Edits to an antibody Fv against a DUF5652 protein

A tryptophan flanked by a phenylalanine and a lysine marked the site on the target, a bacterial DUF5652 domain-containing protein. All structures and binding outcomes here were predicted by computer, and none was measured.

Target sequence: MNEQYEKWSEMAPLGLTFIGLGVSLVGEAIIRKGHGKPFWKWFFLGTLALVVLNSGMSIFGDAVKARALYEMSLKKGE

Starting heavy and light variable domains: VH: QITLKESGPTLVKPTQTLTLTCTVSGFSLAGYDMHWIRQPPGKALEWLGVILFTGLVLYNAAFMSRLTITKDNSKNQVVLTMNNMDPVDTATYYCARDDDDADTFDYWGQGTLVTVSS VL: DIQMTQSPSSLSASVGDRVTITCKASQDIGGYLAWYQQKPGKAPKLLIYDGTNRYTGVPDRFSGSGYGTDFTFTISSLQPEDIATYFCQQYDDPSLTFGQGTKLEIK

The predicted pose of the binder on its target:
């Protein structure tokens, strides 16, 4: 019970932080590409950005699952 | 004022490992790609590798097995390590900053001559 | 790797002359080419980037042109302080490569 709520309370902010960081890095890669930078100057940054974004989405998804399990346990105790 | 300065040994014996440190000031290493380039006496410049601002390192394939480039953003230092030195590796070694606007090297260190000799 | 071939390897000219140096890439590099000036015992200094753009503080007498594989660097009116070796460098491929250099001397 408290384990699922604690997982949500720790992982949700972490997941959202990674999502925000990932989106910011995608933005930087797009700006570099739009300025006409050579491929290698934005490609590796863009790849890193997508890894960070997808990791954040996975972490946030696990946190949402933990929140749902916690809420289900509260309804059973009613 | 932006400055780059290479430091380390100027004489190395064959088979020894060279460690050079580039100390920078006037900008943040966290925002710039940093390169190592060398110039053998009387010869063309040779690119050794780059550490991107993200920390990813790309090496020249010819030197990849012997090179390590690292950095410490808090100390403003970029470190080149080159194993198994040979007399043909005698050169002036430069660190250089990769400029975001020019996409090439806008600031270079003064260079340090490294001689590999018995 | 992209080979950069400069021509000529050395050249001698008088003050006031127009000087032209060429650089040829072994494959299409778009406009991702820089020109440097290197004086004896010193690090290279950036003059031209992206094939045609003068870097900050570079005198107007220095210019670059070209696209793809053939690039030209020009000094419109040679000055005594322009004695140096000039290099091209490509950055289309992350395996960065330099031309062999052109040593410029005053007659």
């Amino acid at each position: 019970m408290n384990e699922q709520y604690e997982k949500w309370s720790e992982m949700a902010p972490l997941g959202l932080t990674f999502i925000g960081l990932g989106v910011s890095l995608v933005g930087e890669a797009i700006i570099r590409k739009g300025h006409g930078k050579p491929f290698w100057k934005w490609f590796f940054l863009g790849t890193l950005a997508l890894v960070v974004l997808n990791s954040g989405m996975s972490i946030f998804g696990d946190a949402v699952k933990a929140r749902a399990l916690y809420e289900m346990s509260l309804k059973k105790g009613e | 004022q932006i400055t780059l300065k290479e430091s380390g040994p100027t004489l190395v014996k064959p088979t020894q490992t060279l460690t050079l440190t580039c100390t920078v000031s006037g900008f943040s290493l966290a925002g710039y790609d940093m390169h190592w380039i060398r110039q053998p006496p009387g010869k063309a410049l040779e690119w050794l590798g780059v550490i991107l601002f993200t920390g990813l390192v790309l090496y020249n394939a010819a030197f990849m097995s012997r090179l390590t480039i690292t950095k410490d953003n808090s100390k403003n230092q970029v470190v080149l390590t080159m194993n198994n030195m040979d007399p043909v590796d005698t050169a002036t070694y430069y660190c250089a900053r990769d400029d975001d606007d020019a996409d090439t090297f806008d600031y270079w260190g003064q260079g340090t001559l490294v001689t590999v000799s018995s | 790797d992209i080979q950069m071939t400069q021509s000529p390897s050395s050249l001698s000219a008088s003050v006031g002359d127009r000087v032209t140096i060429t650089c040829k890439a072994s494959q299409d590099i778009g406009g991702y080419l820089a020109w440097y000036q290197q004086k004896p015992g010193k690090a290279p200094k950036l003059l031209i980037y992206d094939g045609t753009n003068r870097y900050t503080g570079v005198p107007d007498r220095f210019s670059g042109s070209g696209y793809g594989t053939d690039f030209t660097f020009t000094i419109s009116s040679l000055q005594p302080e322009d004695i140096a070796t000039y290099f091209c460098q490509q950055y289309d491929d992350p395996s960065l490569t330099f031309g062999q250099g052109t040593k410029l001397e005053i007659k």

Numbering runs sequentially along each chain. Binder residues are marked heavy or light, and unmarked residues are the target's. At the start, heavy CDR2 lay against Arg32, Phe44, Leu45 and Leu48, while aspartates of heavy CDR3 paired with Lys37 and Lys41. The light chain met Trp40 and the loop from Gly36 to Pro38.

Versus the starting design, heavy Leu52 to Met, heavy Leu56 to Gln and light Asp93 to Trp together were predicted to bind better. Both leucines had contacted only Phe44. Heavy Met52 also reached Trp40, and heavy Gln56 added Leu48 and a hydrogen bond to the Phe44 backbone. Light Trp93 lay against Phe39 and Trp40, where the aspartate had only grazed Trp40. Broader cover of the aromatic patch probably helped, and this variant became the running best.

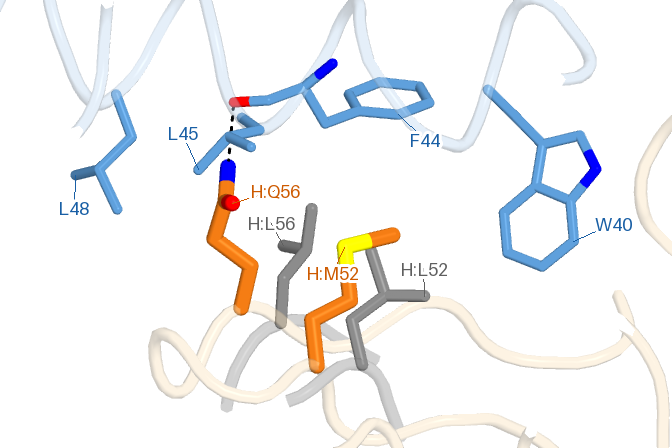
Heavy Leu56 to Gln and Leu52 to Met (old side chains gray, new orange) with target Trp40, Phe44, Leu45 and Leu48 (blue). Throughout, dashed lines are the polar contacts of just the one model drawn; the text goes by what most predictions agree on, which may be fewer bonds.

Heavy Asp103 to Asn appeared neutral for predicted binding and was not kept. Salt bridges to Lys37 and Lys41 gave way to hydrogen bonds with both, suggesting that a small polar group could stand in for the charge.

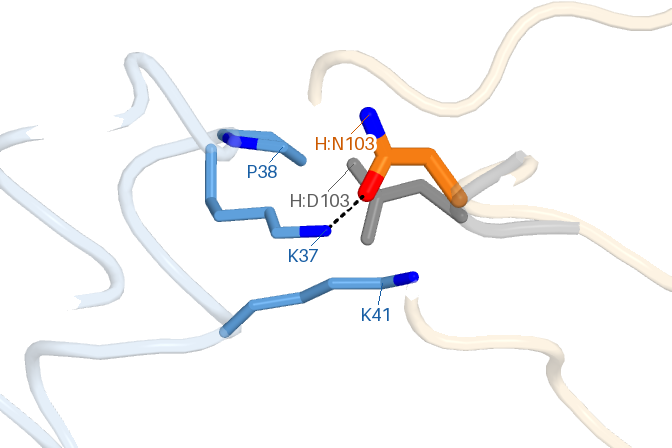
Heavy Asp103 to Asn with target Lys37, Pro38 and Lys41.

With heavy Gln56 to Met, heavy Asp98 to Trp and light Tyr91 to Trp, predicted affinity fell far below the running best. The old residues had made polar bonds to Phe44, Lys41 and Trp40, respectively. No reliable complex emerged, so the cause remained open.

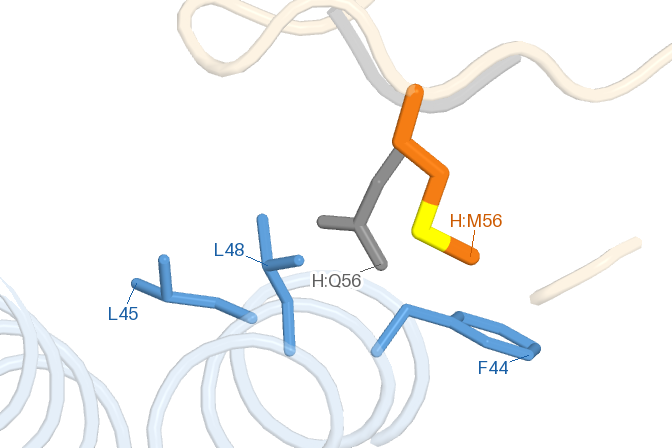
Heavy Gln56 to Met, overlaid on the earlier pose, with target Phe44, Leu45 and Leu48.

Adding heavy Met52 to Trp was expected to make binding much weaker. The flexible methionine had fitted against Trp40 and Phe44. A rigid double ring may have been too large there, although the variant could not be placed with confidence.

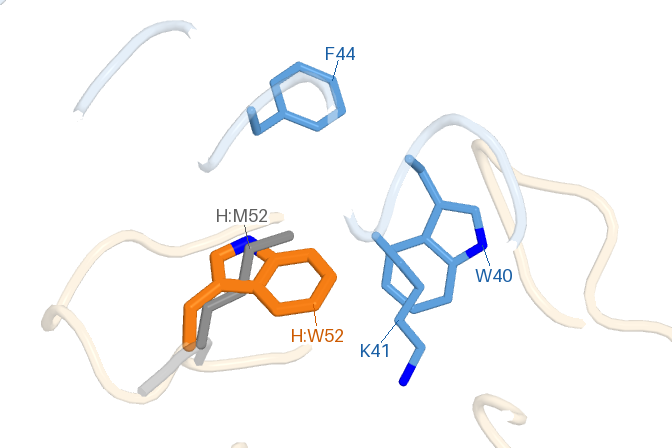
Heavy Met52 to Trp, overlaid on the earlier pose, with target Trp40, Lys41 and Phe44.

Against the running best, a variant with heavy Thr54 to Phe, heavy Leu58 to Val and heavy Asp103 to Trp was predicted to bind far worse. The original residues had met Leu48, Phe44 and the lysine pair, respectively. Added bulk was a plausible cause, but there was no dependable structure to confirm it.

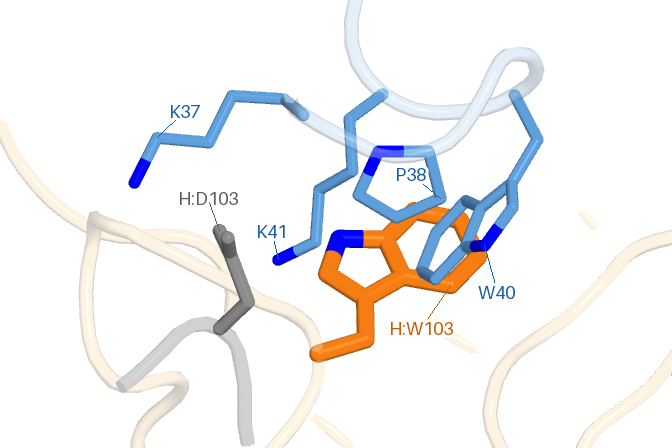
Heavy Asp103 to Trp, overlaid on the earlier pose, with target Lys37, Pro38, Trp40 and Lys41.

Heavy Asp98 to Gln with light Tyr32 to Phe amounted to a loss for modelled binding. The glutamine touched Lys41 without the former salt bridge, and the phenylalanine stayed against Lys37 and Pro38 but had no hydroxyl to bond to the Gly36 backbone. Heavy Asp33 took up a salt bridge with Lys41, apparently without making up the difference.

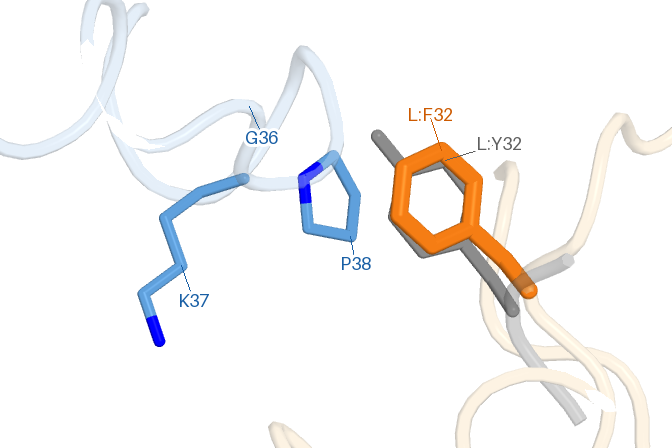
Light Tyr32 to Phe with target Gly36, Lys37 and Pro38.

With heavy Asp100 to Asn, predicted affinity improved, and the edit was carried forward. The backbone hydrogen bond to Lys37 persisted, heavy Asp103 gained contact with Pro38, and heavy Met52 lost Trp40. These shifts did not clearly explain the gain.

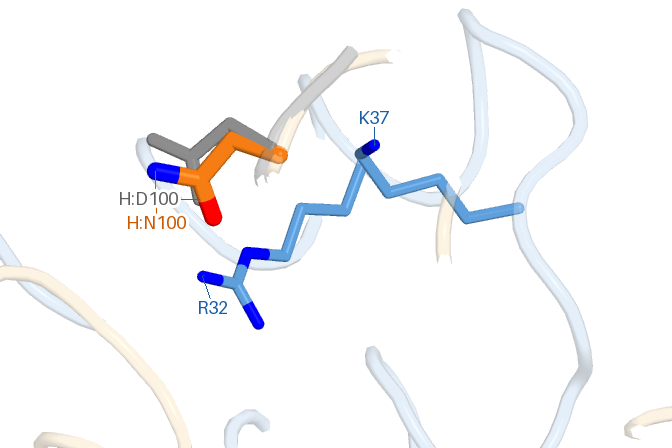
Heavy Asp100 to Asn with target Arg32 and Lys37.

Introducing light Leu96 to Thr was expected to weaken binding. The shorter, more polar side chain no longer held Trp40, and light Tyr91 lost its backbone hydrogen bond to that residue. Heavy His35, heavy Val50 and heavy Met52 closed on Trp40 but seemingly did not compensate.

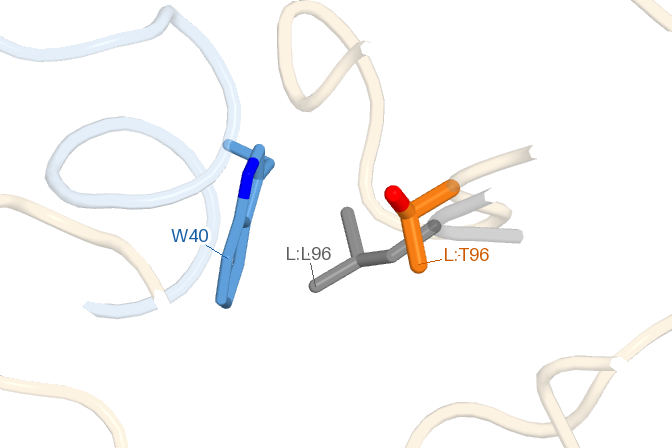
Light Leu96 to Thr with target Trp40.

Relative to the running best, heavy Asp98 to Glu with light Tyr91 to Phe was predicted to bind far worse. The aspartate had paired with Lys41, and the tyrosine had met Pro38 and Trp40. Both edits were conservative, yet no trustworthy pose resulted, suggesting that the acid's length, the hydroxyl or both mattered.

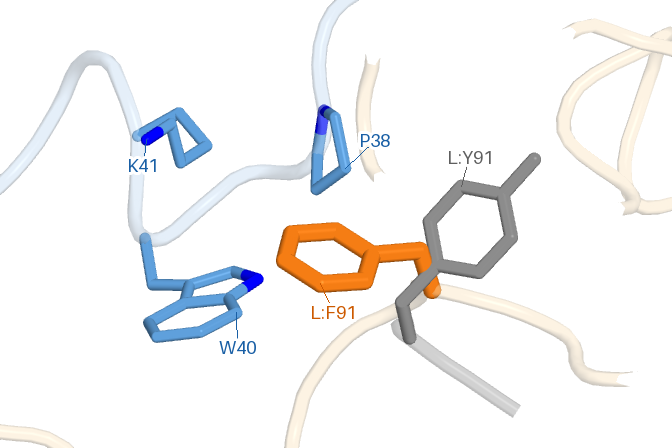
Light Tyr91 to Phe with target Pro38, Trp40 and Lys41.

Heavy Gln56 to Val registered as a loss for computed binding. Valine only brushed Phe44 and Leu48 and could not replace the hydrogen bond to the Phe44 backbone. Even beside hydrophobic residues, this position seemed to benefit from glutamine's reach and polar tip.

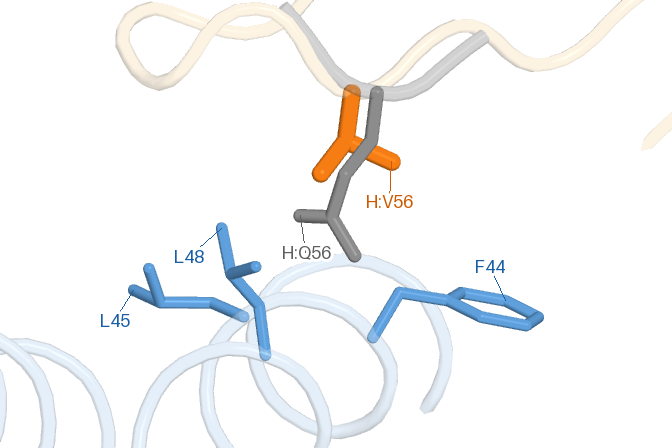
Heavy Gln56 to Val with target Phe44, Leu45 and Leu48.

After heavy Gln56 to Leu and heavy Asp103 to Tyr, predicted affinity was greatly diminished. Leucine still touched Phe44 but gave up the hydrogen bond and Leu48. Tyrosine merely rested against Lys37, where aspartate had bridged both lysines. Losing polar bonds at both positions probably accounted for the drop.

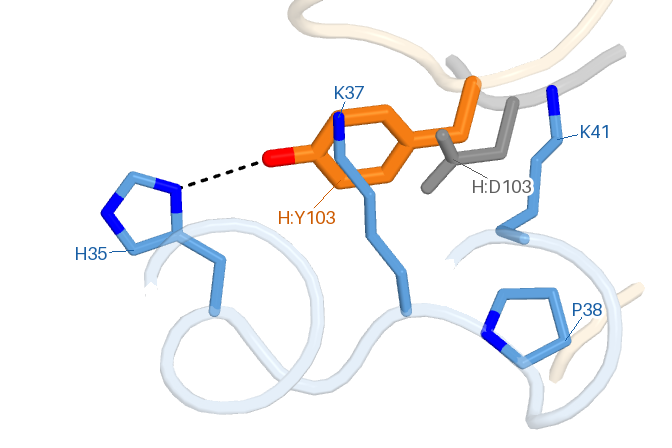
Heavy Asp103 to Tyr with the target's His35, Lys37, Pro38 and Lys41.

Combining heavy Asn100 to Asp, heavy Asp103 to Asn and light Trp93 to Asp was expected to make binding weaker. Light Asp93 lost the tryptophan's contact with Phe39, and heavy Asn103 again traded salt bridges for hydrogen bonds, although heavy Asp100 gained a salt bridge to Arg32. Since heavy Asn103 had earlier been neutral, the two reversions were the likelier causes.

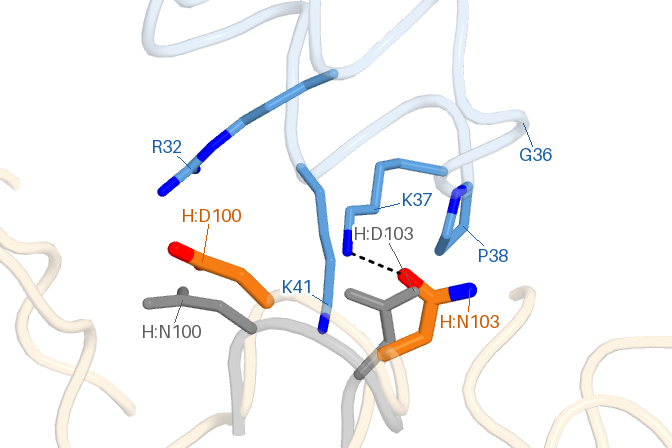
Heavy Asp103 to Asn and Asn100 to Asp with target Arg32, Lys37 and Lys41.

Versus the running best, heavy Asp101 to Asn, light Tyr91 to Trp and light Leu96 to Tyr together were modelled to bind far worse. Heavy Asp101 had made no lasting contact, whereas both light residues had met Trp40. Larger rings may have crowded it, but the pose was too uncertain to tell.

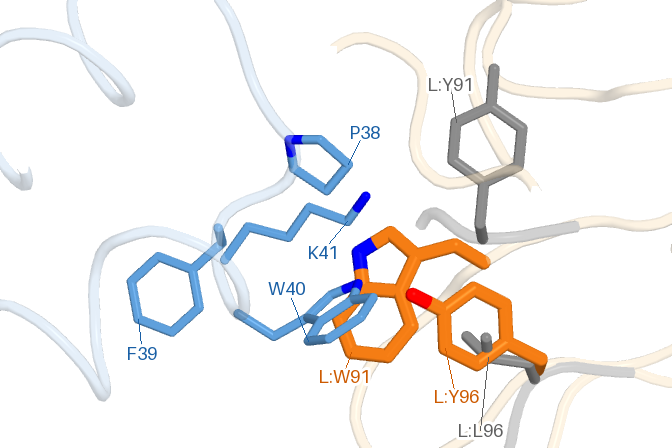
Light Tyr91 to Trp and Leu96 to Tyr, overlaid on the earlier pose, with target Pro38 through Lys41.

Heavy Leu58 to Pro with light Pro94 to Val came out as a gain for predicted binding and gave the new running best. Heavy Pro58 retained Phe44, while light Val94 reached Phe44 as well as Trp40. Heavy His35, heavy Val50 and heavy Met52 gathered on Trp40 as light Leu96 left it. A closer fit around both rings was a likely reason, though neither edit was tested alone.

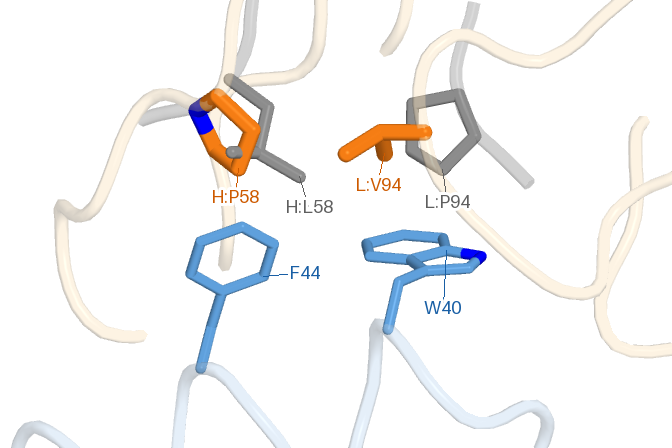
Light Pro94 to Val and heavy Leu58 to Pro with target Trp40 and Phe44.

With heavy Asp33 to Leu and light Tyr91 to Phe, computed affinity dropped sharply. The aspartate had only skimmed Trp40 and Lys41, while the tyrosine had engaged Pro38 and Trp40. As with the earlier replacements of light Tyr91, no credible complex formed, but the accompanying edit could have contributed.

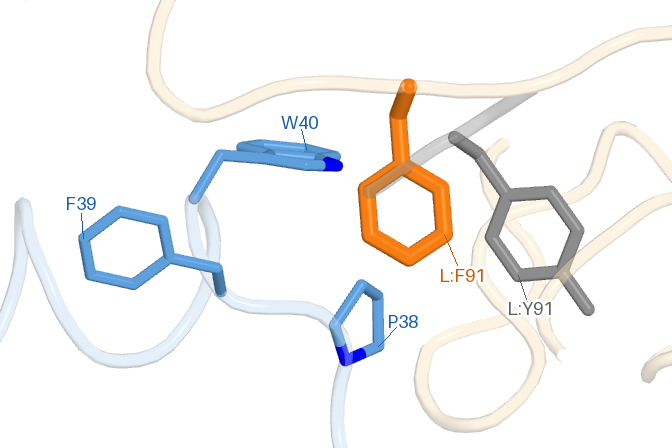
Light Tyr91 to Phe, overlaid on the earlier pose, with target Pro38, Phe39 and Trp40.

Adding heavy Val50 to Ala was expected to make binding much weaker. Alanine lost the valine's contact with Trp40, and heavy Thr54 slipped off Leu48. Removing two methyl groups probably left a gap beside the target's tryptophan.

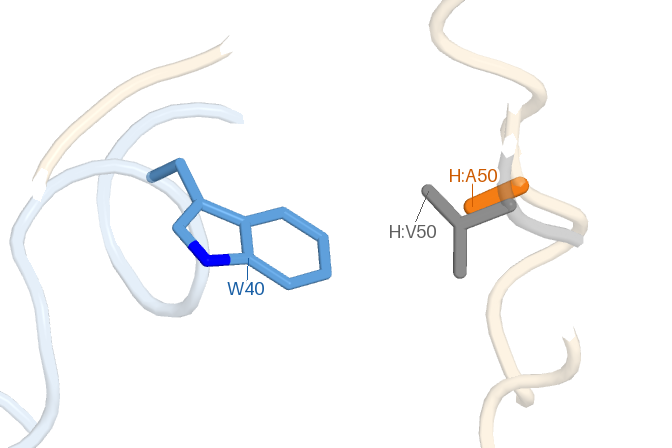
Heavy Val50 to Ala with target Trp40.

Compared with the running best, light Gly31 to Lys, light Trp93 to Asp and light Val94 to Pro together were predicted to bind far worse. Light Trp93 had spanned Phe39, Trp40, Phe43 and Phe44, and the aspartate held none of them. The proline lost Phe44, and the new lysine scarcely reached Gly36. Uncovering the aromatic patch was the most plausible explanation.

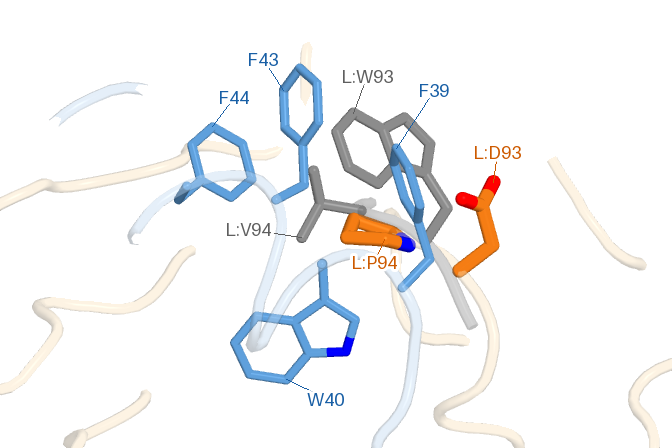
Light Trp93 to Asp and Val94 to Pro with target Phe39, Trp40, Phe43 and Phe44.

The best design overall carried Met52, Gln56, Pro58 and Asn100 in the heavy chain and Trp93 and Val94 in the light chain. It was predicted to bind far better than the start, with moderate confidence in the modelled interface.

Final sequences: VH: QITLKESGPTLVKPTQTLTLTCTVSGFSLAGYDMHWIRQPPGKALEWLGVIMFTGQVPYNAAFMSRLTITKDNSKNQVVLTMNNMDPVDTATYYCARDDNDADTFDYWGQGTLVTVSS VL: DIQMTQSPSSLSASVGDRVTITCKASQDIGGYLAWYQQKPGKAPKLLIYDGTNRYTGVPDRFSGSGYGTDFTFTISSLQPEDIATYFCQQYDWVSLTFGQGTKLEIK

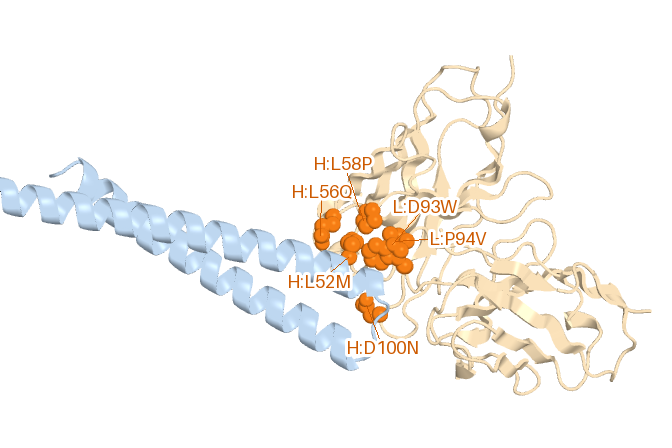
The final complex, with the target pale blue, the binder pale orange and side chains that differ from the start as orange spheres.

The predictions favored a close hydrophobic fit around target Trp40 and Phe44: valine at heavy 50, flexible methionine at heavy 52, a broad aromatic ring at light 93, and heavy Pro58 paired with light Val94. Around that core they favored polar partners, namely glutamine at heavy 56 for the Phe44 backbone, asparagine at heavy 100, and aspartate or asparagine at heavy 103 for the lysines. Heavy Asp98, light Tyr32 and light Tyr91 seemed best retained, though each was changed only alongside other edits. The predictions disfavored shortening side chains that met Trp40, giving up polar bonds to the lysines or the target backbone, and placing large rings at heavy 52 or, in combined edits, at heavy 103.